# Fitting a minibinder to an anti-sigma factor antagonist

How can one small protein cover exposed leucines and methionines while also satisfying the charged and polar groups among them? That is the problem posed by this largely helical site on an anti-sigma factor antagonist from Actinotalea. Nonpolar side chains benefit from leaving water, but polar ones need new partners when they do.

Target sequence: MTDDDATTVQPQPSEPATAAPPGGTPGGGPVGGIDVTEASGRTLVRMWGEVDAGLRDQASLAMVECLRRPLPVTIDARGLTFIDSSGLAFVLQLHKVGQEDGAPIVLRDAPGLLLDLLDMIGMTGAITLETTDGGPAVLVP

Starting binder, 83 residues in three helices: SRREELRRLAEEFYRALRENAERYIEAYKRLPDGGRISPRRLRILERIENQVEEFEEDFLEILEGDGEDAREALIRFFRSLFQ

Modelled complex:
Amino acid sequence: MTDDDATTVQPQPSEPATAAPPGGTPGGGPVGGIDVTEASGRTLVRMWGEVDAGLRDQASLAMVECLRRPLPVTIDARGLTFIDSSGLAFVLQLHKVGQEDGAPIVLRDAPGLLLDLLDMIGMTGAITLETTDGGPAVLVP
Amino acid sequence: SRREELRRLAEEFYRALRENAERYIEAYKRLPDGGRISPRRLRILERIENQVEEFEEDFLEILEGDGEDAREALIRFFRSLFQ
């Protein structure tokens, strides 16, 4: 069997450019959130899912909403699965608002990931903790 | 090292405090009709902004002149800000 080494003429296809596929579809709904409601005579700030710098606008609206309302604040952190320095700063700044206003905040159902951060910076005893599940109050010794 | 990780956390926290405070002010300014926030509470918001400036100065002084354990230095600093 003999192979030919003749130069092959390459075809020059002339095809219209294909439109780029649609891309950049968001990966679904939000992976976390901060919202403000009223429950049992309190302003209730709920933090859930992953709370990071991407939620800074929500945190800012929540801060301003707490400043507008005349009620003491509870932060409900039961649904929280992640928090970074921006989320921690929001909790501490809201705590400072409560102190200055004479109505200290309550931090409800904070998960261990948040309590560990508070312990790292020595703030565990500074914020009133609450649990609604009948489990032990999550206080770091 | 643990000291290096705590320093990094403190720097991230400083940036977070500043960026949060800037956004609180922006959110307040965007409220229609002023949002009816009392003068007392507006002063609280202003104090949050001032803490950001105090944090930077005090944090740098602690790091430069101190042989204390990094965690104890951070704990003392956060307590001065938030207690």

All structures and binding outcomes here are computed, and none has been measured. Swaps are always in the binder, and each mutant is made from and compared with the best design so far.

## The middle of helix 1 and the charges of helix 2

Problem. In helix 1, L17 rests against target A89 and Q93, and its backbone hydrogen-bonds to Q93. What is L17->M likely to do to binding?

Solution. Likely nothing, the prediction says, so the swap is dropped. Methionine keeps the backbone bond but loses the packing, while binder D33 gains a salt bridge to target R68. The leucine's particular fit appears dispensable.

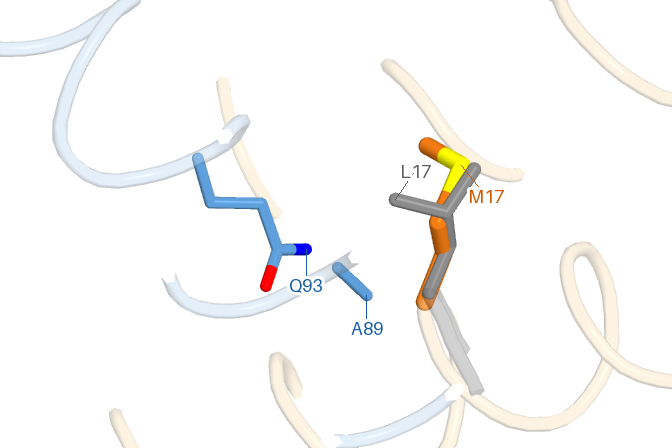
L17->M beside target A89 and Q93, with the old side chain gray, the new one orange and target residues blue. The close-ups each come from a single predicted structure, whose polar contacts are dashed; the text follows the consensus of the predictions, so the two can differ.

Problem. Nearby, binder A16 touches target S85 and S86, and binder N20 hydrogen-bonds to target R56, Q93 and the S86 backbone. Is the mutant with A16->Y and N20->E better, worse or the same?

Solution. Worse, as predicted, and it is set aside. Y16 lies against target S86 and A89, while E20 keeps only the bond to Q93. A bulky ring in place of a methyl group, the thinner hydrogen-bond network, or both could be responsible.

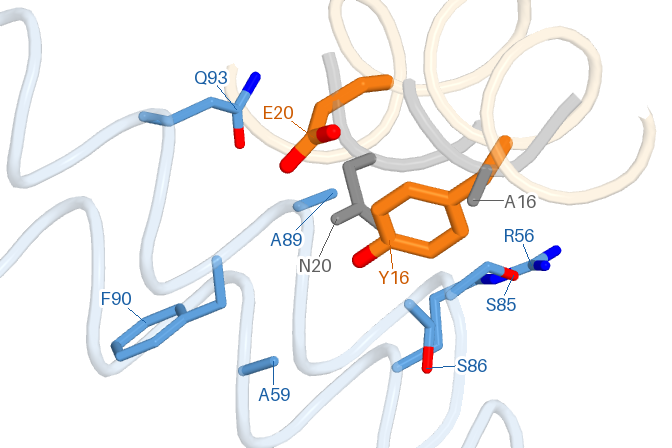
A16->Y and N20->E with target R56, S85, S86, A89 and Q93.

Problem. In helix 2, R41 hydrogen-bonds to the backbone of target C66, L67 and R69, leans on L67 and forms a salt bridge with D101. Does the binder bind better with R41->K?

Solution. No, predicted binding is about the same, and arginine stays. Lysine loses the bond to target C66 but keeps the other backbone bonds and the salt bridge, probably because it too is long and positive.

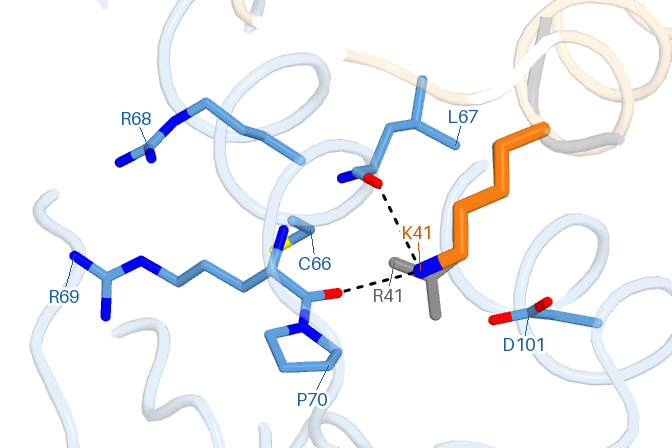
R41->K with target C66, L67, R69 and D101.

## Helix 3

Problem. Binder I75 sits against target I121 and G122. If the I75->V mutant were built, would it beat the best design so far?

Solution. Probably not; they are predicted to be even, so isoleucine remains. Valine touches the same residues, suggesting that the extra carbon adds little.

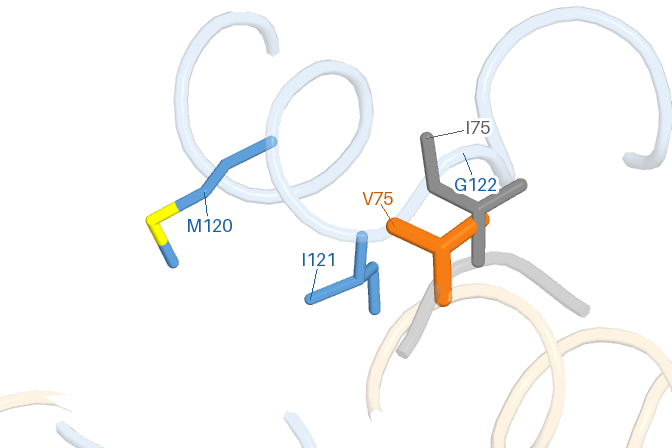
I75->V with target M120, I121 and G122.

Problem. At the end of helix 3, F82 contacts target L92, Q93, K96 and M123, with a backbone hydrogen bond to H95. Is binding better after F82->M, or not?

Solution. Better, yes, by prediction, and M82 is carried forward. It gives up the packing against target K96 but keeps the rest. Binder Q83 gains a backbone bond to target K96, binder F13 reaches target I121, and binder R71 loses its bond to target D119. A flexible nonpolar chain may settle here more easily than a rigid ring.

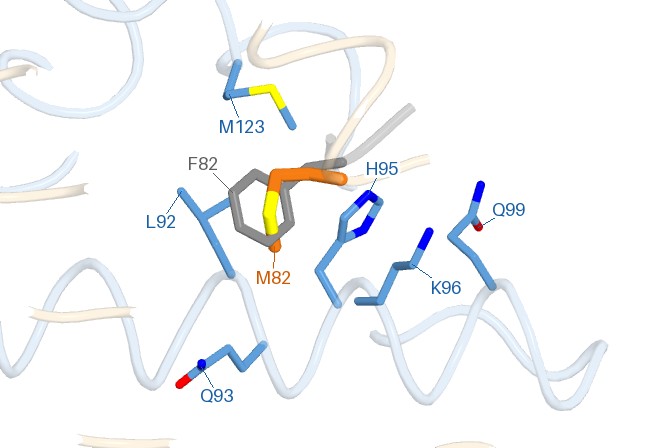
F82->M with target L92, Q93, H95, K96 and M123.

Problem. Binder R71 now only grazes target M120, and binder I75 rests on target G122. Is R71->M together with I75->Q a favorable change?

Solution. Yes, it is predicted to be favorable, and both swaps are kept. M71 makes no lasting contact, while Q75 lies against target I121 and G122 and hydrogen-bonds to the M120 backbone. An amide plausibly suits the exposed backbone where a target helix ends, though neither swap can be credited alone.

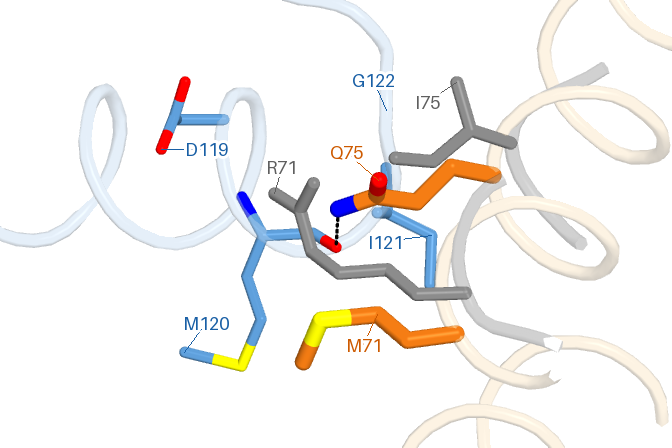
I75->Q and R71->M with target D119, M120, I121 and G122.

## Polar contacts and their neighbors

Problem. Binder loop residue L31 touches target V64. Binder R41 bonds to the backbone of target L67 and R69 and pairs with D101. What are L31->M and R41->H likely to do to binding?

Solution. Likely diminish it greatly, according to the prediction, so neither is kept. M31 touches target V64 and R68. H41 holds on to target L67 but loses R69 and the salt bridge. Unlike lysine, histidine is short and mostly neutral, which makes it the likelier cause, although M31 may contribute.

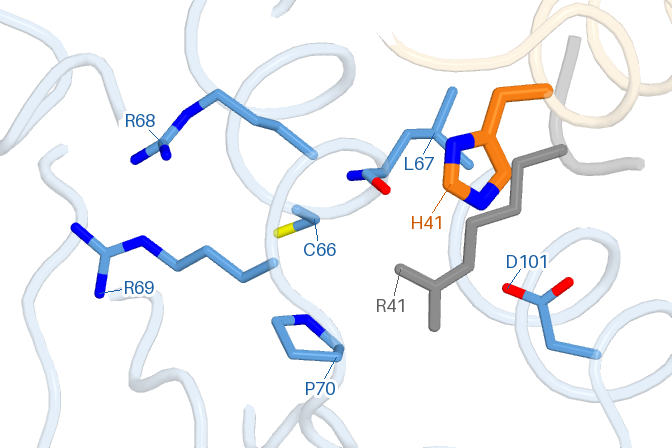
R41->H with target L67, R69 and D101.

Problem. In helix 3, R79 hydrogen-bonds to the backbone of target G122 and T124 and lies across M123 and A126. Is the R79->L mutant better, worse or the same?

Solution. The same, as modelled, and arginine stays. Leucine touches only target M123, while binder Q51 gains a hydrogen bond to target K96. The lost bonds may be worth little more than bonds to water.

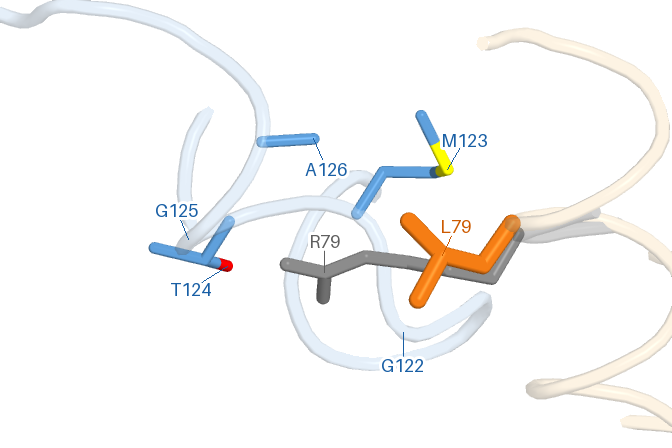
R79->L with target G122, M123, T124 and A126.

Problem. Binder N20 bonds to target R56, S86 and Q93, and R40 in binder helix 2 forms a salt bridge with target D101. Does the binder bind better with N20->S and R40->Q?

Solution. No, predicted binding is far worse, and both are discarded. S20 bonds only to target Q93, and Q40 merely brushes target E100 and D101. Helix 1 also loses its salt bridges to target R56 and D57. Both replacements of N20 break the same bonds, hinting that its amide matters, but neither is tested alone.

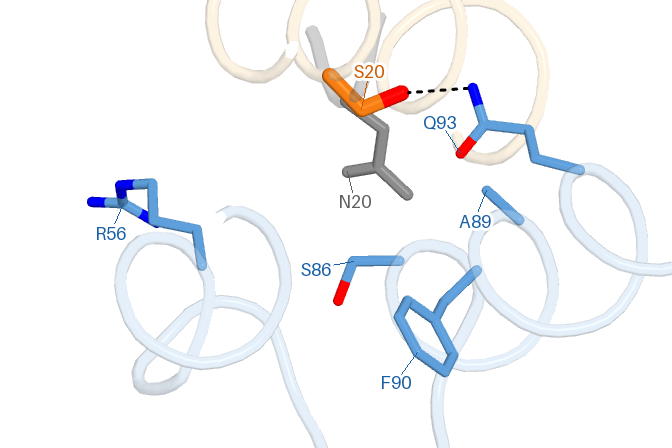
N20->S with target R56, S86 and Q93.

Problem. Binder E19 in helix 1 pairs with target R56, and binder L45 in helix 2 touches target L67. If built, would a mutant with E19->K and L45->Y beat the best design so far?

Solution. Probably not; it is predicted to fall far short and is dropped. K19 touches target R56 without a salt bridge, Y45 finds no stable partner, and the binder shifts on the target. Charge repulsion, a poorly fitting ring, or both could explain this.

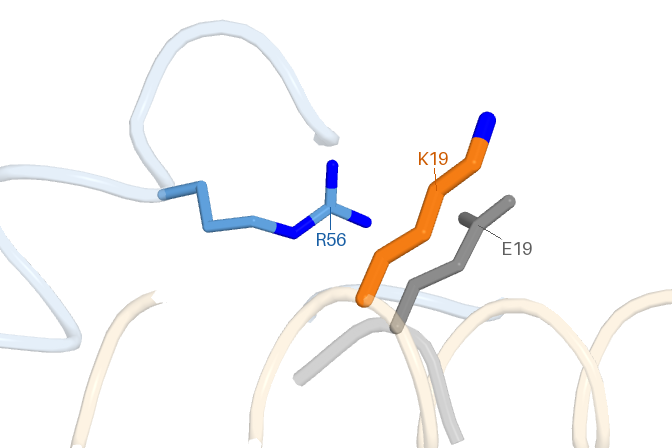
E19->K with target R56.

Problem. In helix 2, R40 pairs with target D101, while binder Q51 scarcely reaches target K96. Is binding better after R40->E and Q51->M, or not?

Solution. It is predicted to be worse, so neither is kept. M51 packs against target K96, but E40 loses steady contact, and binder L81 loses its backbone bond to target K96. A negative charge probably sits badly near target E100 and D101, though M51 may share the blame.

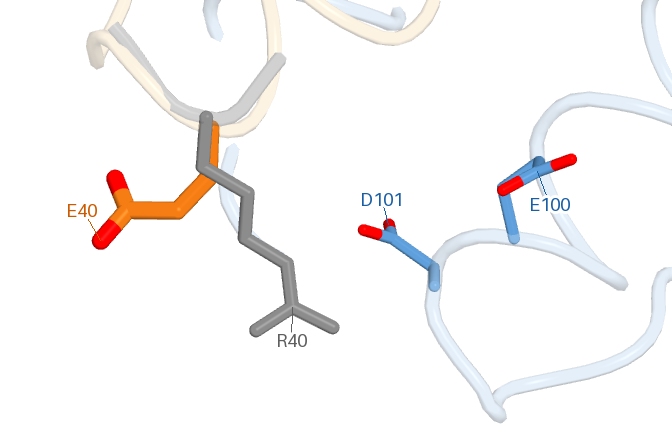
R40->E with target E100 and D101.

## The packing faces of helices 1 and 2

Problem. In helix 1, Y24 nestles among target S60, M63, F90 and Q93 and hydrogen-bonds to Q93. Is Y24->F a favorable change?

Solution. It is neutral in the prediction, and tyrosine stays. Phenylalanine loses the hydrogen bond but keeps all the packing, so the ring seems to matter more than its hydroxyl.

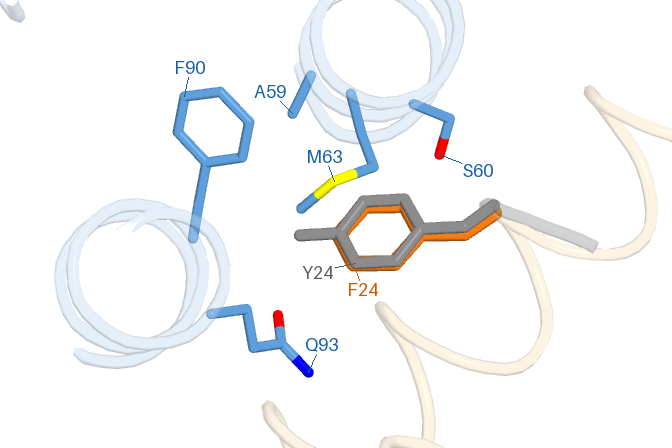
Y24->F with target S60, M63, F90 and Q93.

Problem. Earlier in helix 1, L9 touches target L117, M120 and I121, while binder Y24 sits as just described. What are L9->F and Y24->I likely to do to binding?

Solution. They are expected to diminish it sharply, and both are rejected. F9 adds contacts with target S85 and L88, but I24 loses target F90 and Q93. Isoleucine probably cannot span the surface that either ring covers. The larger F9 may also disturb the seating of helix 1.

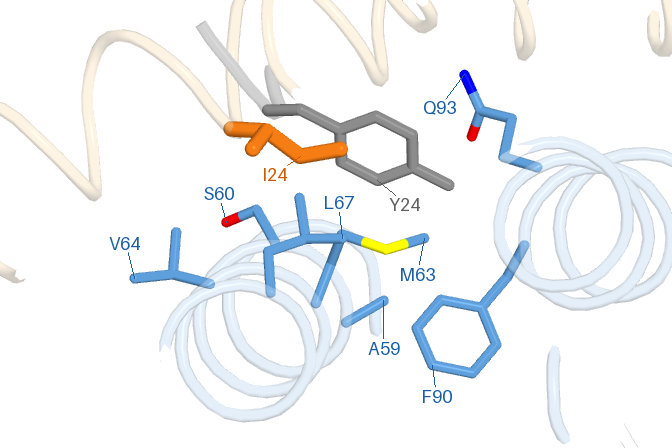
Y24->I with target S60, M63, F90 and Q93.

Problem. In helix 2, I44 lies against target V97, E100 and D101. Is the I44->N mutant better, worse or the same?

Solution. Far worse, as computed, so isoleucine stays. Asparagine leaves those partners to touch target L67 and bond to its backbone. Farther away, binder L9 and F13 lose target I121. Despite the nearby acids, this position apparently needs a nonpolar group to cover the valine and the carbon portions of the acidic side chains.

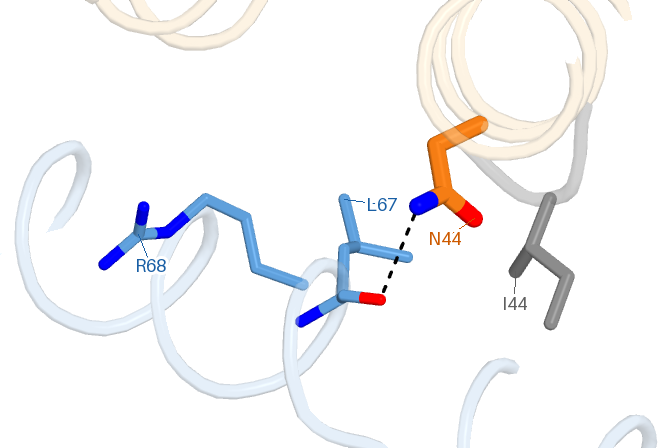
I44->N with target L67 and R68, the old binder laid onto the new pose.

## Helix 1 beside target R56 and D57

Problem. Binder R23 leans on target R56 and forms a salt bridge with D57, while binder A27 touches target S60. Does the binder bind better with R23->E and A27->P?

Solution. No, modelled binding is far worse, and neither is kept. E23 touches target R56 and S60 but brings its negative charge close to D57, and P27 has no steady partner. Repulsion and proline's tendency to disrupt helices are both plausible causes.

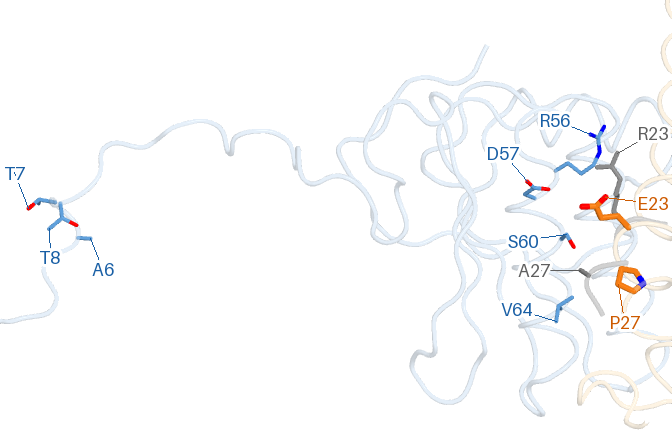
R23->E and A27->P with target R56, D57, S60 and V64.

Problem. Binder R23 therefore still contacts target R56 and D57. If built, would the R23->N mutant beat the best design so far?

Solution. Probably not; the prediction has them even, and arginine remains. Asparagine hydrogen-bonds to target D57, S60 and the R56 backbone. These bonds seem to compensate for the salt bridge, so a positive charge appears optional here.

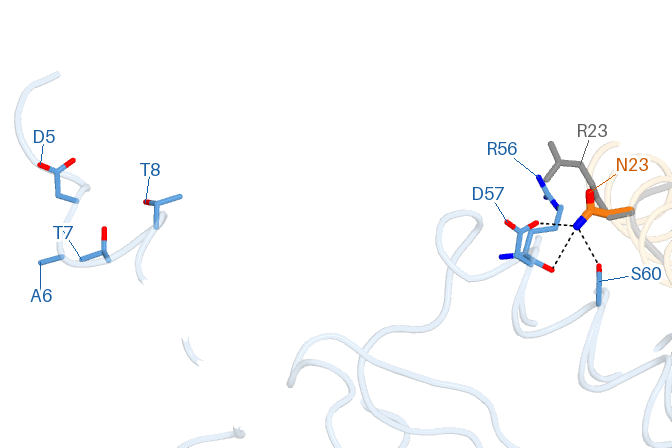
R23->N with target R56, D57 and S60.

## The whole interface

The overall best design carries R71->M, I75->Q and F82->M. It is predicted to bind far better than the start, and its interface is modelled with confidence.

Final sequence: SRREELRRLAEEFYRALRENAERYIEAYKRLPDGGRISPRRLRILERIENQVEEFEEDFLEILEGDGEDAMEALQRFFRSLMQ

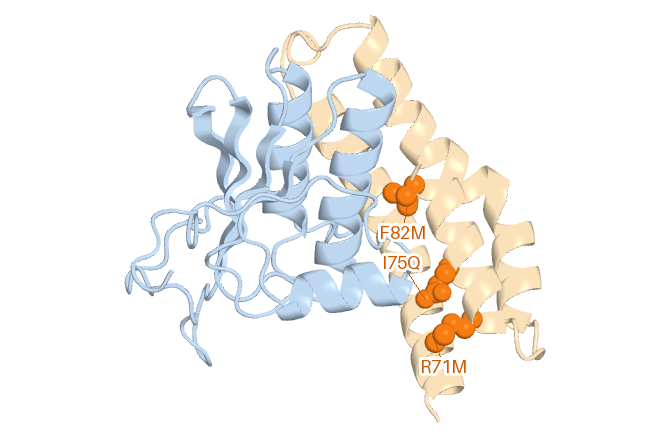
The final complex, with the target pale blue, the binder pale orange and side chains that differ from the start as orange spheres.

The predictions favor nonpolar packing supported by well-matched polar groups. Binder L9 and F13 cover the patch around target L88 and I121, position 24 favors an aromatic ring against target M63 and F90, and position 44 favors nonpolar isoleucine against target V97. In helix 3, methionine is preferred to phenylalanine at 82, and glutamine at 75, introduced alongside M71, offers the target backbone a hydrogen bond.

They also favor a long positive side chain at binder position 41, facing target D101, and arginine or asparagine at 23. Paired swaps suggest, less firmly, keeping the binder's small A16, acidic E19, amide N20, basic R40 and aliphatic L45.

The clearest thing to avoid is a short polar residue at binder position 44. The paired swaps also argue against like charges facing target R56, D57 or D101, proline within helix 1, and large rings at binder positions 9, 16 and 45.